The binder covered a largely helical surface near the C-terminus of 30S ribosomal protein S15 from Candidatus Collierbacteria, where a strip of leucines ran between basic side chains toward a terminal isoleucine. The target sequence may represent one domain of the protein.

Target: MKNEREIIRARTLTEEREKACAACNLLQQAQHEVRLQLKQAMIDQDAEKITSLRLQLKKNRRGYTGLRHLNKVLFRLRQYI

The starting design was an 81-residue minibinder: SNISEKDRQEIIALFDEVDEAMGKGESAQTLFKITKKIAKRKFEKGVISEKQLISYIRQARDALADNLPAADLNDKNLLND

Modelled complex:
Amino acid sequence: MKNEREIIRARTLTEEREKACAACNLLQQAQHEVRLQLKQAMIDQDAEKITSLRLQLKKNRRGYTGLRHLNKVLFRLRQYI
Amino acid sequence: SNISEKDRQEIIALFDEVDEAMGKGESAQTLFKITKKIAKRKFEKGVISEKQLISYIRQARDALADNLPAADLNDKNLLND
């Protein structure tokens, strides 16, 4: 049976997790927009844009993954404040 | 663990700092610096153990590894500012 302090702490941690998820969702939306631009560049056969957008997708994927992992560390560090 | 209200507010300010830096898209090196500050402050105030401090900093380094300079990846520098 959880005590009142554990229930309140769990609710607070859930709120911080939702904020972190919102930031990650914005990055996912930005990534989707880059994919749409890549589709158009492939239709246009624009080799320079295709190369640039593929590099941007790769960079964004690595940045997104890193930020998700950092957010897990920060979520754990927020406990007991 | 009971920390003073002053200490609690100092730690909250550091979390506000990292949240702002993340929202602004600041570098991985900046995010890592602030995360280390948070972990070090919690260790200094007795909220986490030295083992936990080292573990959190390693996890943050590993999360950001693709975007950190080589000096930050070296375990010799793990607790450096």

Its first helix laid F15, V18 and M22 along a stretch of the target that included L67, L74 and L77. The second and third helices added contacts around target L70, R76 and L77. All structures and outcomes here were computed, and none was tested by experiment. Each trial was made on the best design so far, called the baseline, and changes always refer to binder residues.

## Trial 1: D19H and V47L

D19, on the binder's first helix, formed a salt bridge with target R78, while V47 sat in a loop and grazed target Y80. The pair of changes was superior by the score and became the baseline.

H19 gave up the salt bridge and lay against E16, K19 and A20, in the target's N-terminal region. L47 remained as peripheral as the valine. Histidine may have suited this spot by offering a flat packing surface without a negative charge near target E16, although the two changes were not tested separately.

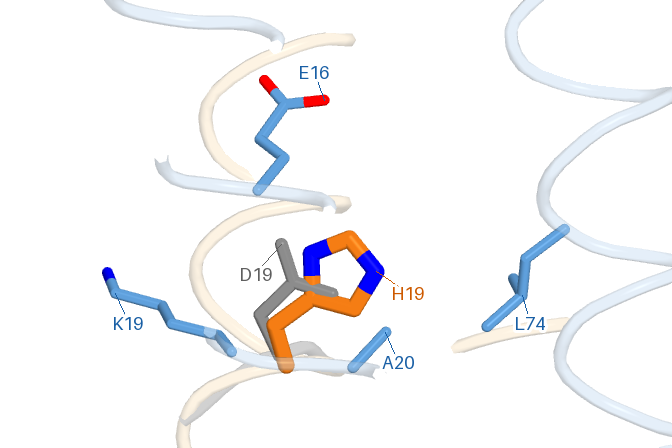
D19H with the old binder laid onto the new pose, showing the old side chain in gray, the new one in orange, and target E16, K19, A20 and L74 in blue. Here and below, any dashes link polar atoms that lie close in one sampled model; some don't hold up in repeat predictions, and the text doesn't count them.

## Trial 2: I11V, I12K and G23L

All three changes fell on the first helix. I11 rested on target I81, I12 lay against target R78, and G23 had no lasting contact. The modelled interface improved, and all three were carried forward.

V11 kept the contact with I81, and K12 turned to target T12. L23 reached target K19, A22 and A23, while binder E20 gained a salt bridge to that same lysine. A leucine covering small hydrophobic residues where glycine had offered nothing is an attractive explanation, but the credit belongs to the set.

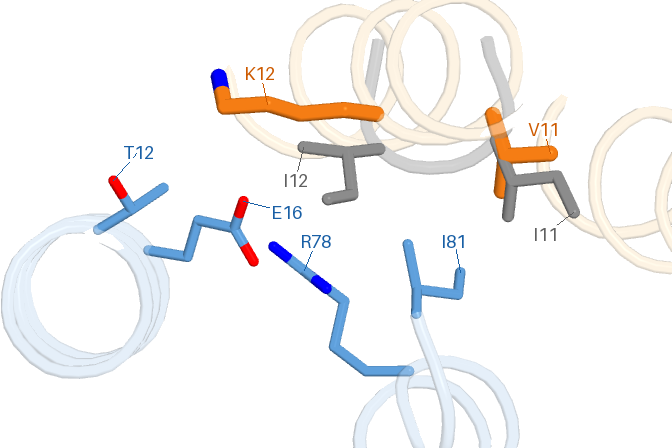
I12K and I11V, with target T12, E16, R78 and I81.

## Trial 3: E5L and F15H

E5 only brushed target R5, whereas F15 was nestled among target L74, L77, R78 and I81. Computed binding went down, and the baseline stayed.

L5 found no regular partner. H15 made a hydrogen bond to target E16 and kept L74 and R78, but no longer reached L77 or I81. The smaller, more polar ring probably filled this hydrophobic site less well, and the hydrogen bond evidently did not rescue the pair.

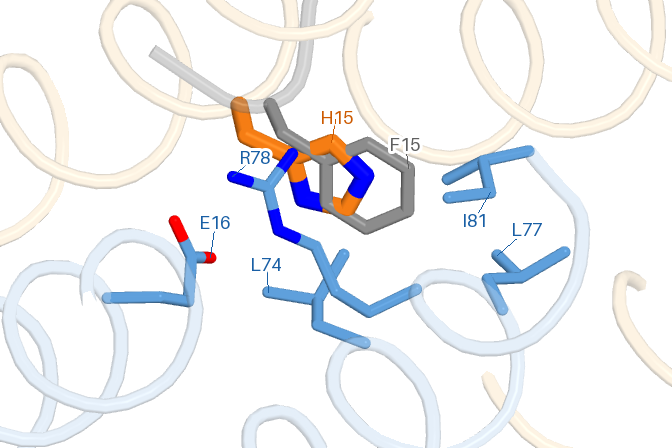
F15H, with target E16, L74, L77, R78 and I81.

## Trial 4: A39S and A60E

A39, on the second helix, sat against target L77. A60, on the third, lay at the edge of contact with target L70 and V73. Together the changes were predicted to destabilize the complex severely, and they were dropped.

S39 kept only a faint contact with L77, and E60 skimmed L70, V73 and L77. Both put polar groups beside the hydrophobic strip, where shedding water would be costly. The carboxylate, with no charged partner, looked especially ill suited, though either change could have contributed.

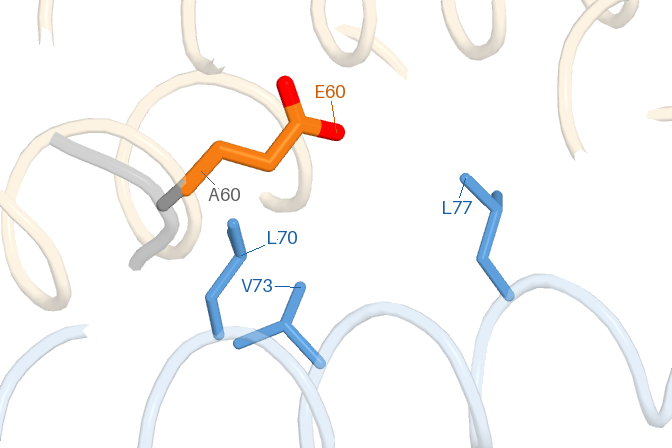
A60E, with target L70, V73 and L77.

## Trial 5: A39F

Here the alanine against target L77 was the only residue changed. The modelled interface deteriorated sharply, so A39 was kept.

F39 touched both L74 and L77 of the target, but binder F15 lost L77 and binder V18 lost L74. The new ring seems to have displaced neighbors that already covered those leucines. Hydrophobicity alone was apparently not enough at a position with so little room.

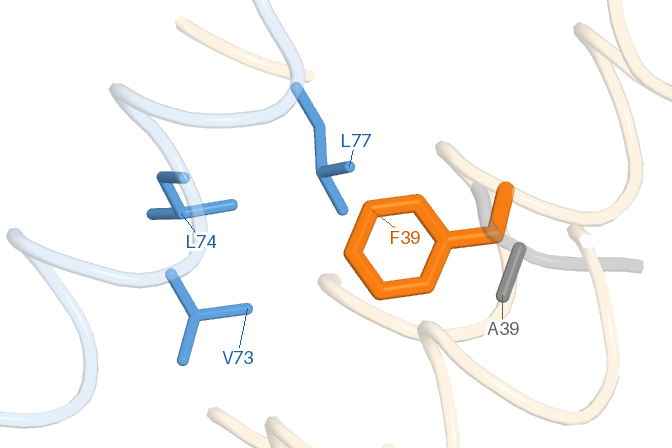
A39F, with target V73, L74 and L77.

## Trial 6: H19D and N67D

H19 lay against target E16 and K19, and N67, in a binder loop, hydrogen-bonded to the backbone of target R62. The two aspartates were computed to be strongly unfavorable and were not retained.

D19 recovered its salt bridge with target R78 and still touched K19, but D67 made no persistent contact. Aspartate lacks the amide hydrogens that asparagine can donate to a backbone carbonyl, which may explain that loss. As in the first trial, the design with the salt bridge at position 19 was the poorer of the two.

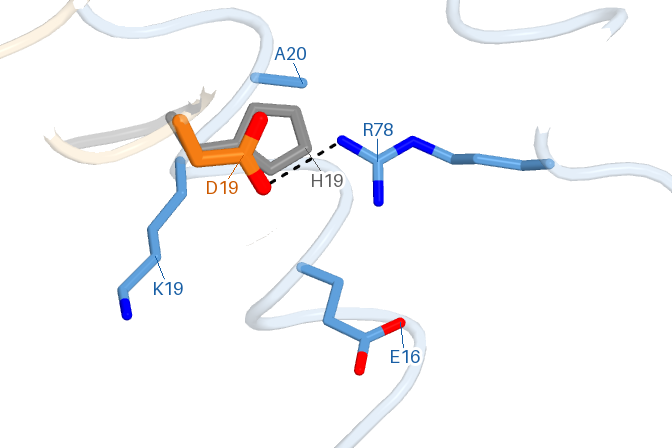
H19D, with target E16, K19, A20 and R78.

## Trial 7: K12R, A39L and A60V

K12 touched target T12, A39 met target L77, and A60 was just within reach of target L70 and V73. This combination was inferior by the score, leaving the baseline in place.

R12 came close to the like charge of target R78. L39 kept L77, and V60 made fuller contact with L70 and V73, yet binder T35, K42 and Y56 each lost a contact. Crowding by the larger side chains would fit the A39F result, and charge repulsion may have added to it.

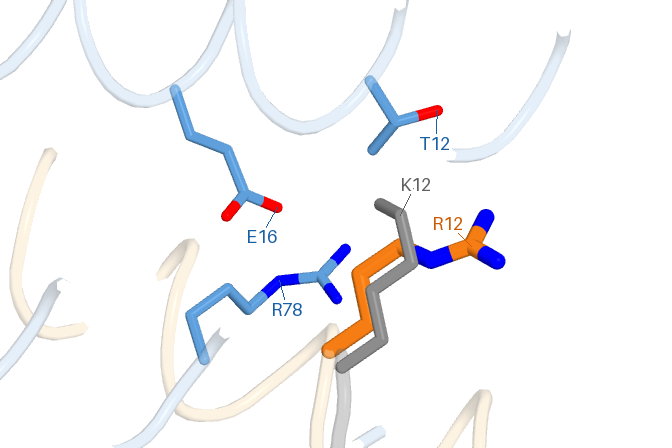
K12R, with target T12, E16 and R78.

## Trial 8: F15N, D16E and A60V

F15 occupied its site among target L74, L77, R78 and I81. Binder D16 sat near the like-charged target E16, and A60 bordered target L70 and V73. Computed binding fell steeply, and the changes were discarded.

The variant could not be placed reliably on the target, so its contacts cannot be interpreted. Replacing the central aromatic ring with a small amide is the likeliest cause, in keeping with F15H, but the other two changes cannot be cleared.

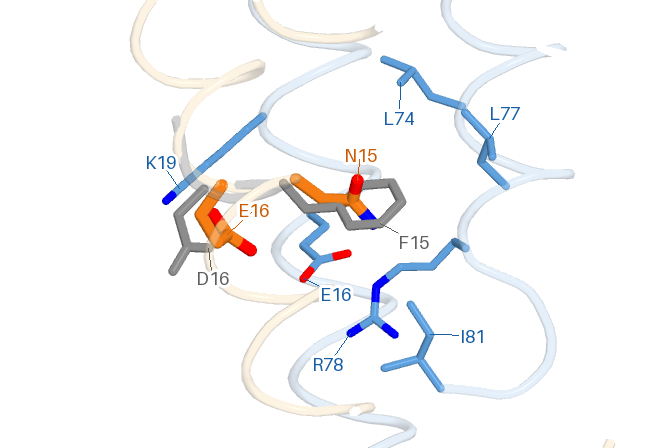
F15N and D16E, with the variant laid onto the earlier design's pose beside target E16, K19, L74, L77, R78 and I81.

## Trial 9: D16A and H19N

Binder D16 lay close to the negative charge of target E16, while H19 leaned on that glutamate and on target K19. The result was far inferior by the score, and both original residues stayed.

A16 removed the charge clash but contacted nothing consistently, and N19 hydrogen-bonded to target E16. Binder E20 and L23 both lost hold of target K19, and binder K12 left target T12. The histidine ring may have helped seat this part of the helix in a way that a hydrogen bond could not.

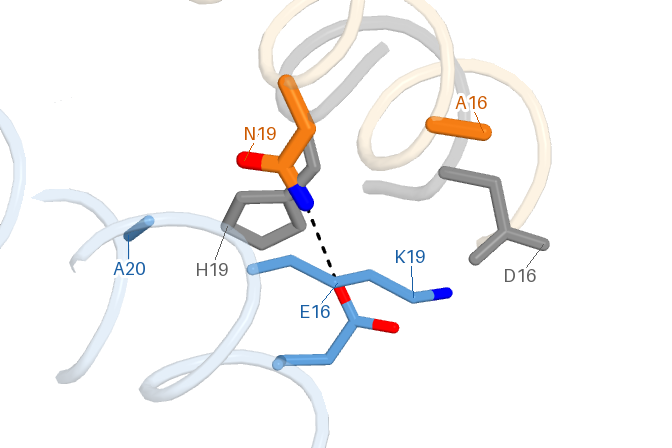
H19N and D16A, with target E16, K19 and A20.

## Trial 10: F15E and Y56F

F15 covered target L74, L77, R78 and I81, and Y56, on the third helix, lay across target R76 and L77. The changes were predicted to destabilize the complex and were set aside.

E15 formed a salt bridge with R78, but it also approached the like charge of target E16 and abandoned all three hydrophobic partners. F56 kept the tyrosine's contacts and added target Y80. The loss of packing therefore pointed mainly to position 15, though the pairing prevents a firm assignment.

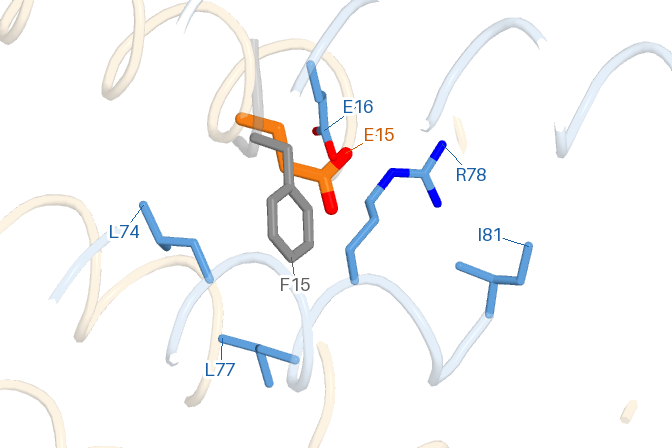
F15E, with target E16, L74, L77, R78 and I81.

## Trial 11: D16Y and A63G

Binder D16 was near target E16, and A63, on the third helix, fitted against target H69 and L70. The score was essentially unchanged, and the baseline was kept.

Y16 made only glancing contact with target K19, while G63 lost L70 and lightly touched target G66 and H69. Either both changes mattered little, or relief of the charge clash offset the missing methyl group.

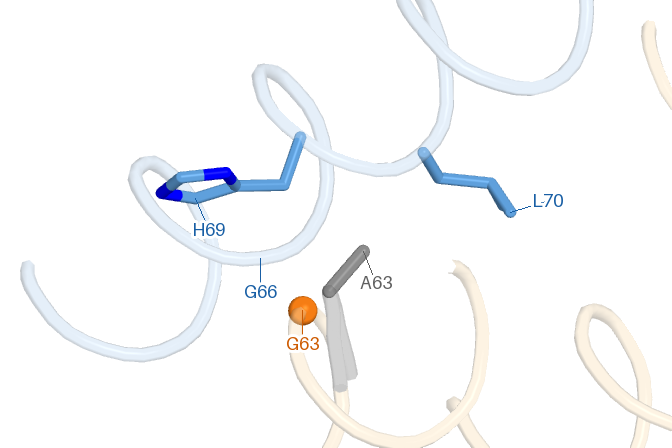
A63G, with target G66, H69 and L70.

## Trial 12: K42M

K42, on the second helix, hydrogen-bonded to the backbone of target L77 and Q79 and lay against target I81. This single change was computed to be favorable, and it entered the baseline.

M42 settled against target L77 and Y80. Binder I48 and Q52 also engaged Y80, through packing and a hydrogen bond respectively, although binder A39 lost its contact with L77. A flexible, uncharged side chain probably suited this hydrophobic corner better than a lysine, whose charge is costly to bury even with backbone partners.

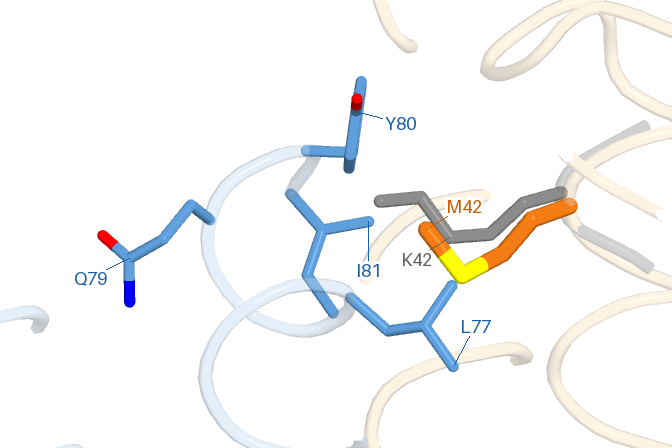
K42M, with target L77, Q79, Y80 and I81.

## Trial 13: Y56K and A60E

Y56 now lay across target R76, L77 and Y80 and hydrogen-bonded to the last of these. A60 still bordered target L70 and V73. The modelled interface deteriorated drastically, and neither change was kept.

No trustworthy binding arrangement emerged. Chemically, the pair replaced a broad aromatic surface with a positive charge near R76 and again set a carboxylate beside the hydrophobic strip. Either could have been responsible.

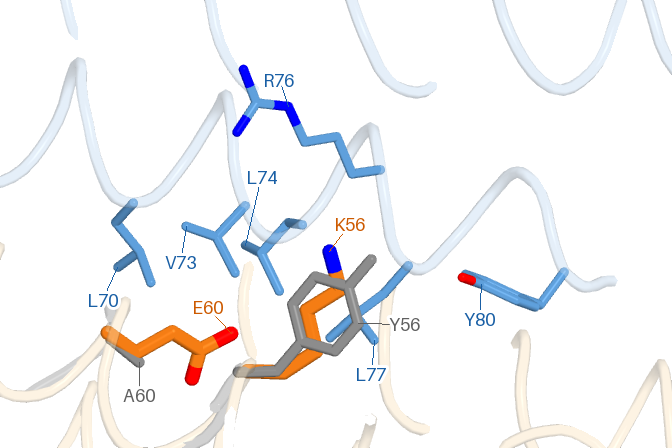
Y56K and A60E, with target L70, V73, L74, R76, L77 and Y80.

## Trial 14: I48L

I48, in the loop before the third helix, rested against target Y80. Computed binding held roughly level, so isoleucine remained.

L48 touched target L77 as well as Y80. The extra contact brought no clear benefit, suggesting that either isomer could supply the hydrophobic surface at this edge.

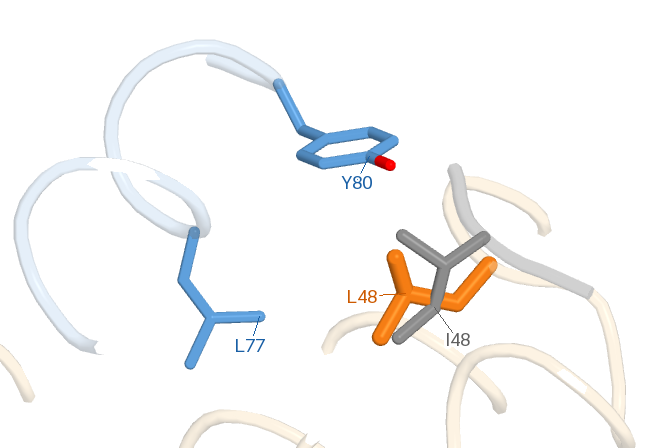
I48L, with target L77 and Y80.

## Trial 15: V18L and Y56G

V18, on the first helix, contacted target L74, while Y56 spanned target R76, L77 and Y80. Computed binding went down, and the baseline stood.

L18 kept L74, but G56 retained none of the tyrosine's contacts and only grazed target V73. Removing the ring was the more evident loss, and glycine may also have loosened the helix. A cost from V18L cannot be excluded, since binder E20, M22 and L23 lost contacts nearby.

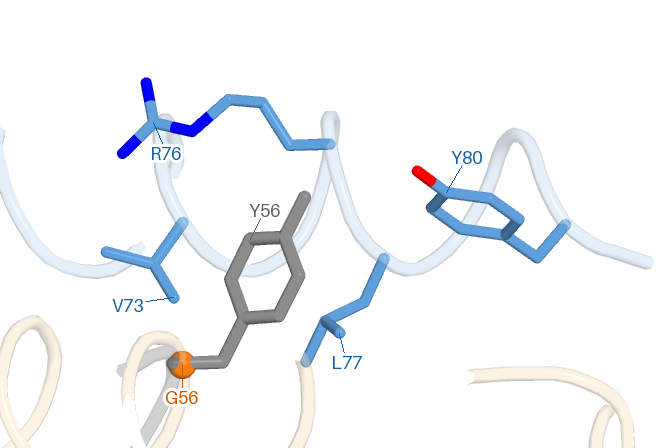
Y56G, with target V73, R76, L77 and Y80.

## Trial 16: E5L and D66E

E5 brushed target R5, and D66, in the loop after the third helix, lay against target R62. The changes were computed to be about neutral and were not adopted.

L5 again had no regular partner, and E66 kept the contact with R62. Both positions appeared tolerant, which makes F15H the more probable source of the decline in trial 3.

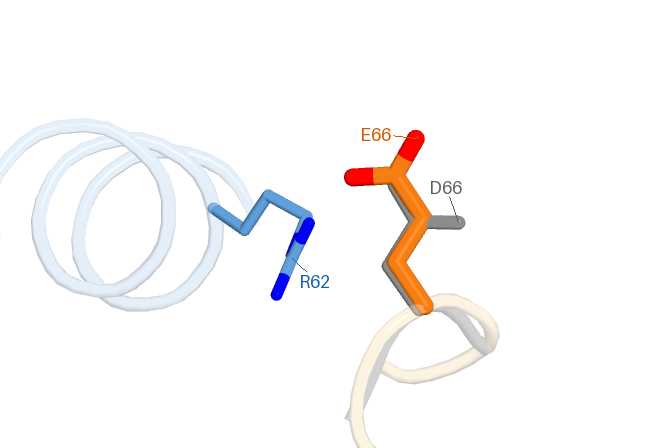
D66E, with target R62.

## The final design and what the target wants

The best design came from trial 12 and carried I11V, I12K, D19H, G23L, K42M and V47L. It was far superior to the start by the score, and its interface was predicted with confidence.

Final design: SNISEKDRQEVKALFDEVHEAMLKGESAQTLFKITKKIAKRMFEKGLISEKQLISYIRQARDALADNLPAADLNDKNLLND

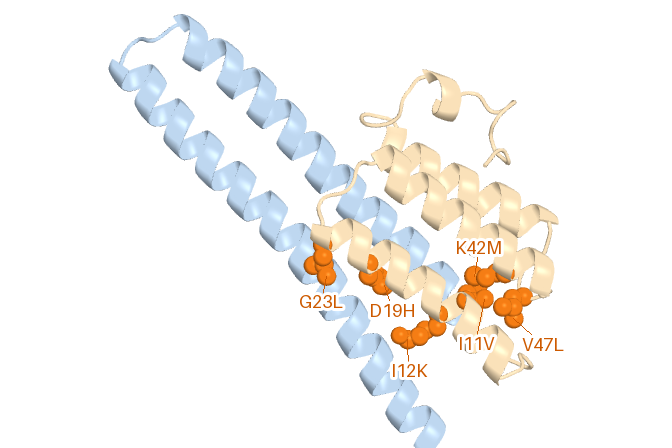
The whole final complex, with the target in pale blue, the binder in pale orange, and side chains that differ from the start as orange spheres.

The predictions favor close hydrophobic coverage of target L70, L74, L77, Y80 and I81. On the binder, that means phenylalanine at 15, an aromatic ring at 56 and methionine rather than lysine at 42, supported by V18, M22 and an aliphatic residue at 48. They also favor H19 and L23 against the target patch from E16 to A23, and N67 at the backbone of target R62, though these preferences rest on combined changes.

Binder positions 39 and 60 appear best left as alanine, with the direct evidence being against bulk at 39. The predictions argue against polar replacements for F15, a charge at 60, and loss of the ring at 56. Above all, they discourage trading well-fitted packing for a hydrogen bond or a salt bridge to target E16 or R78.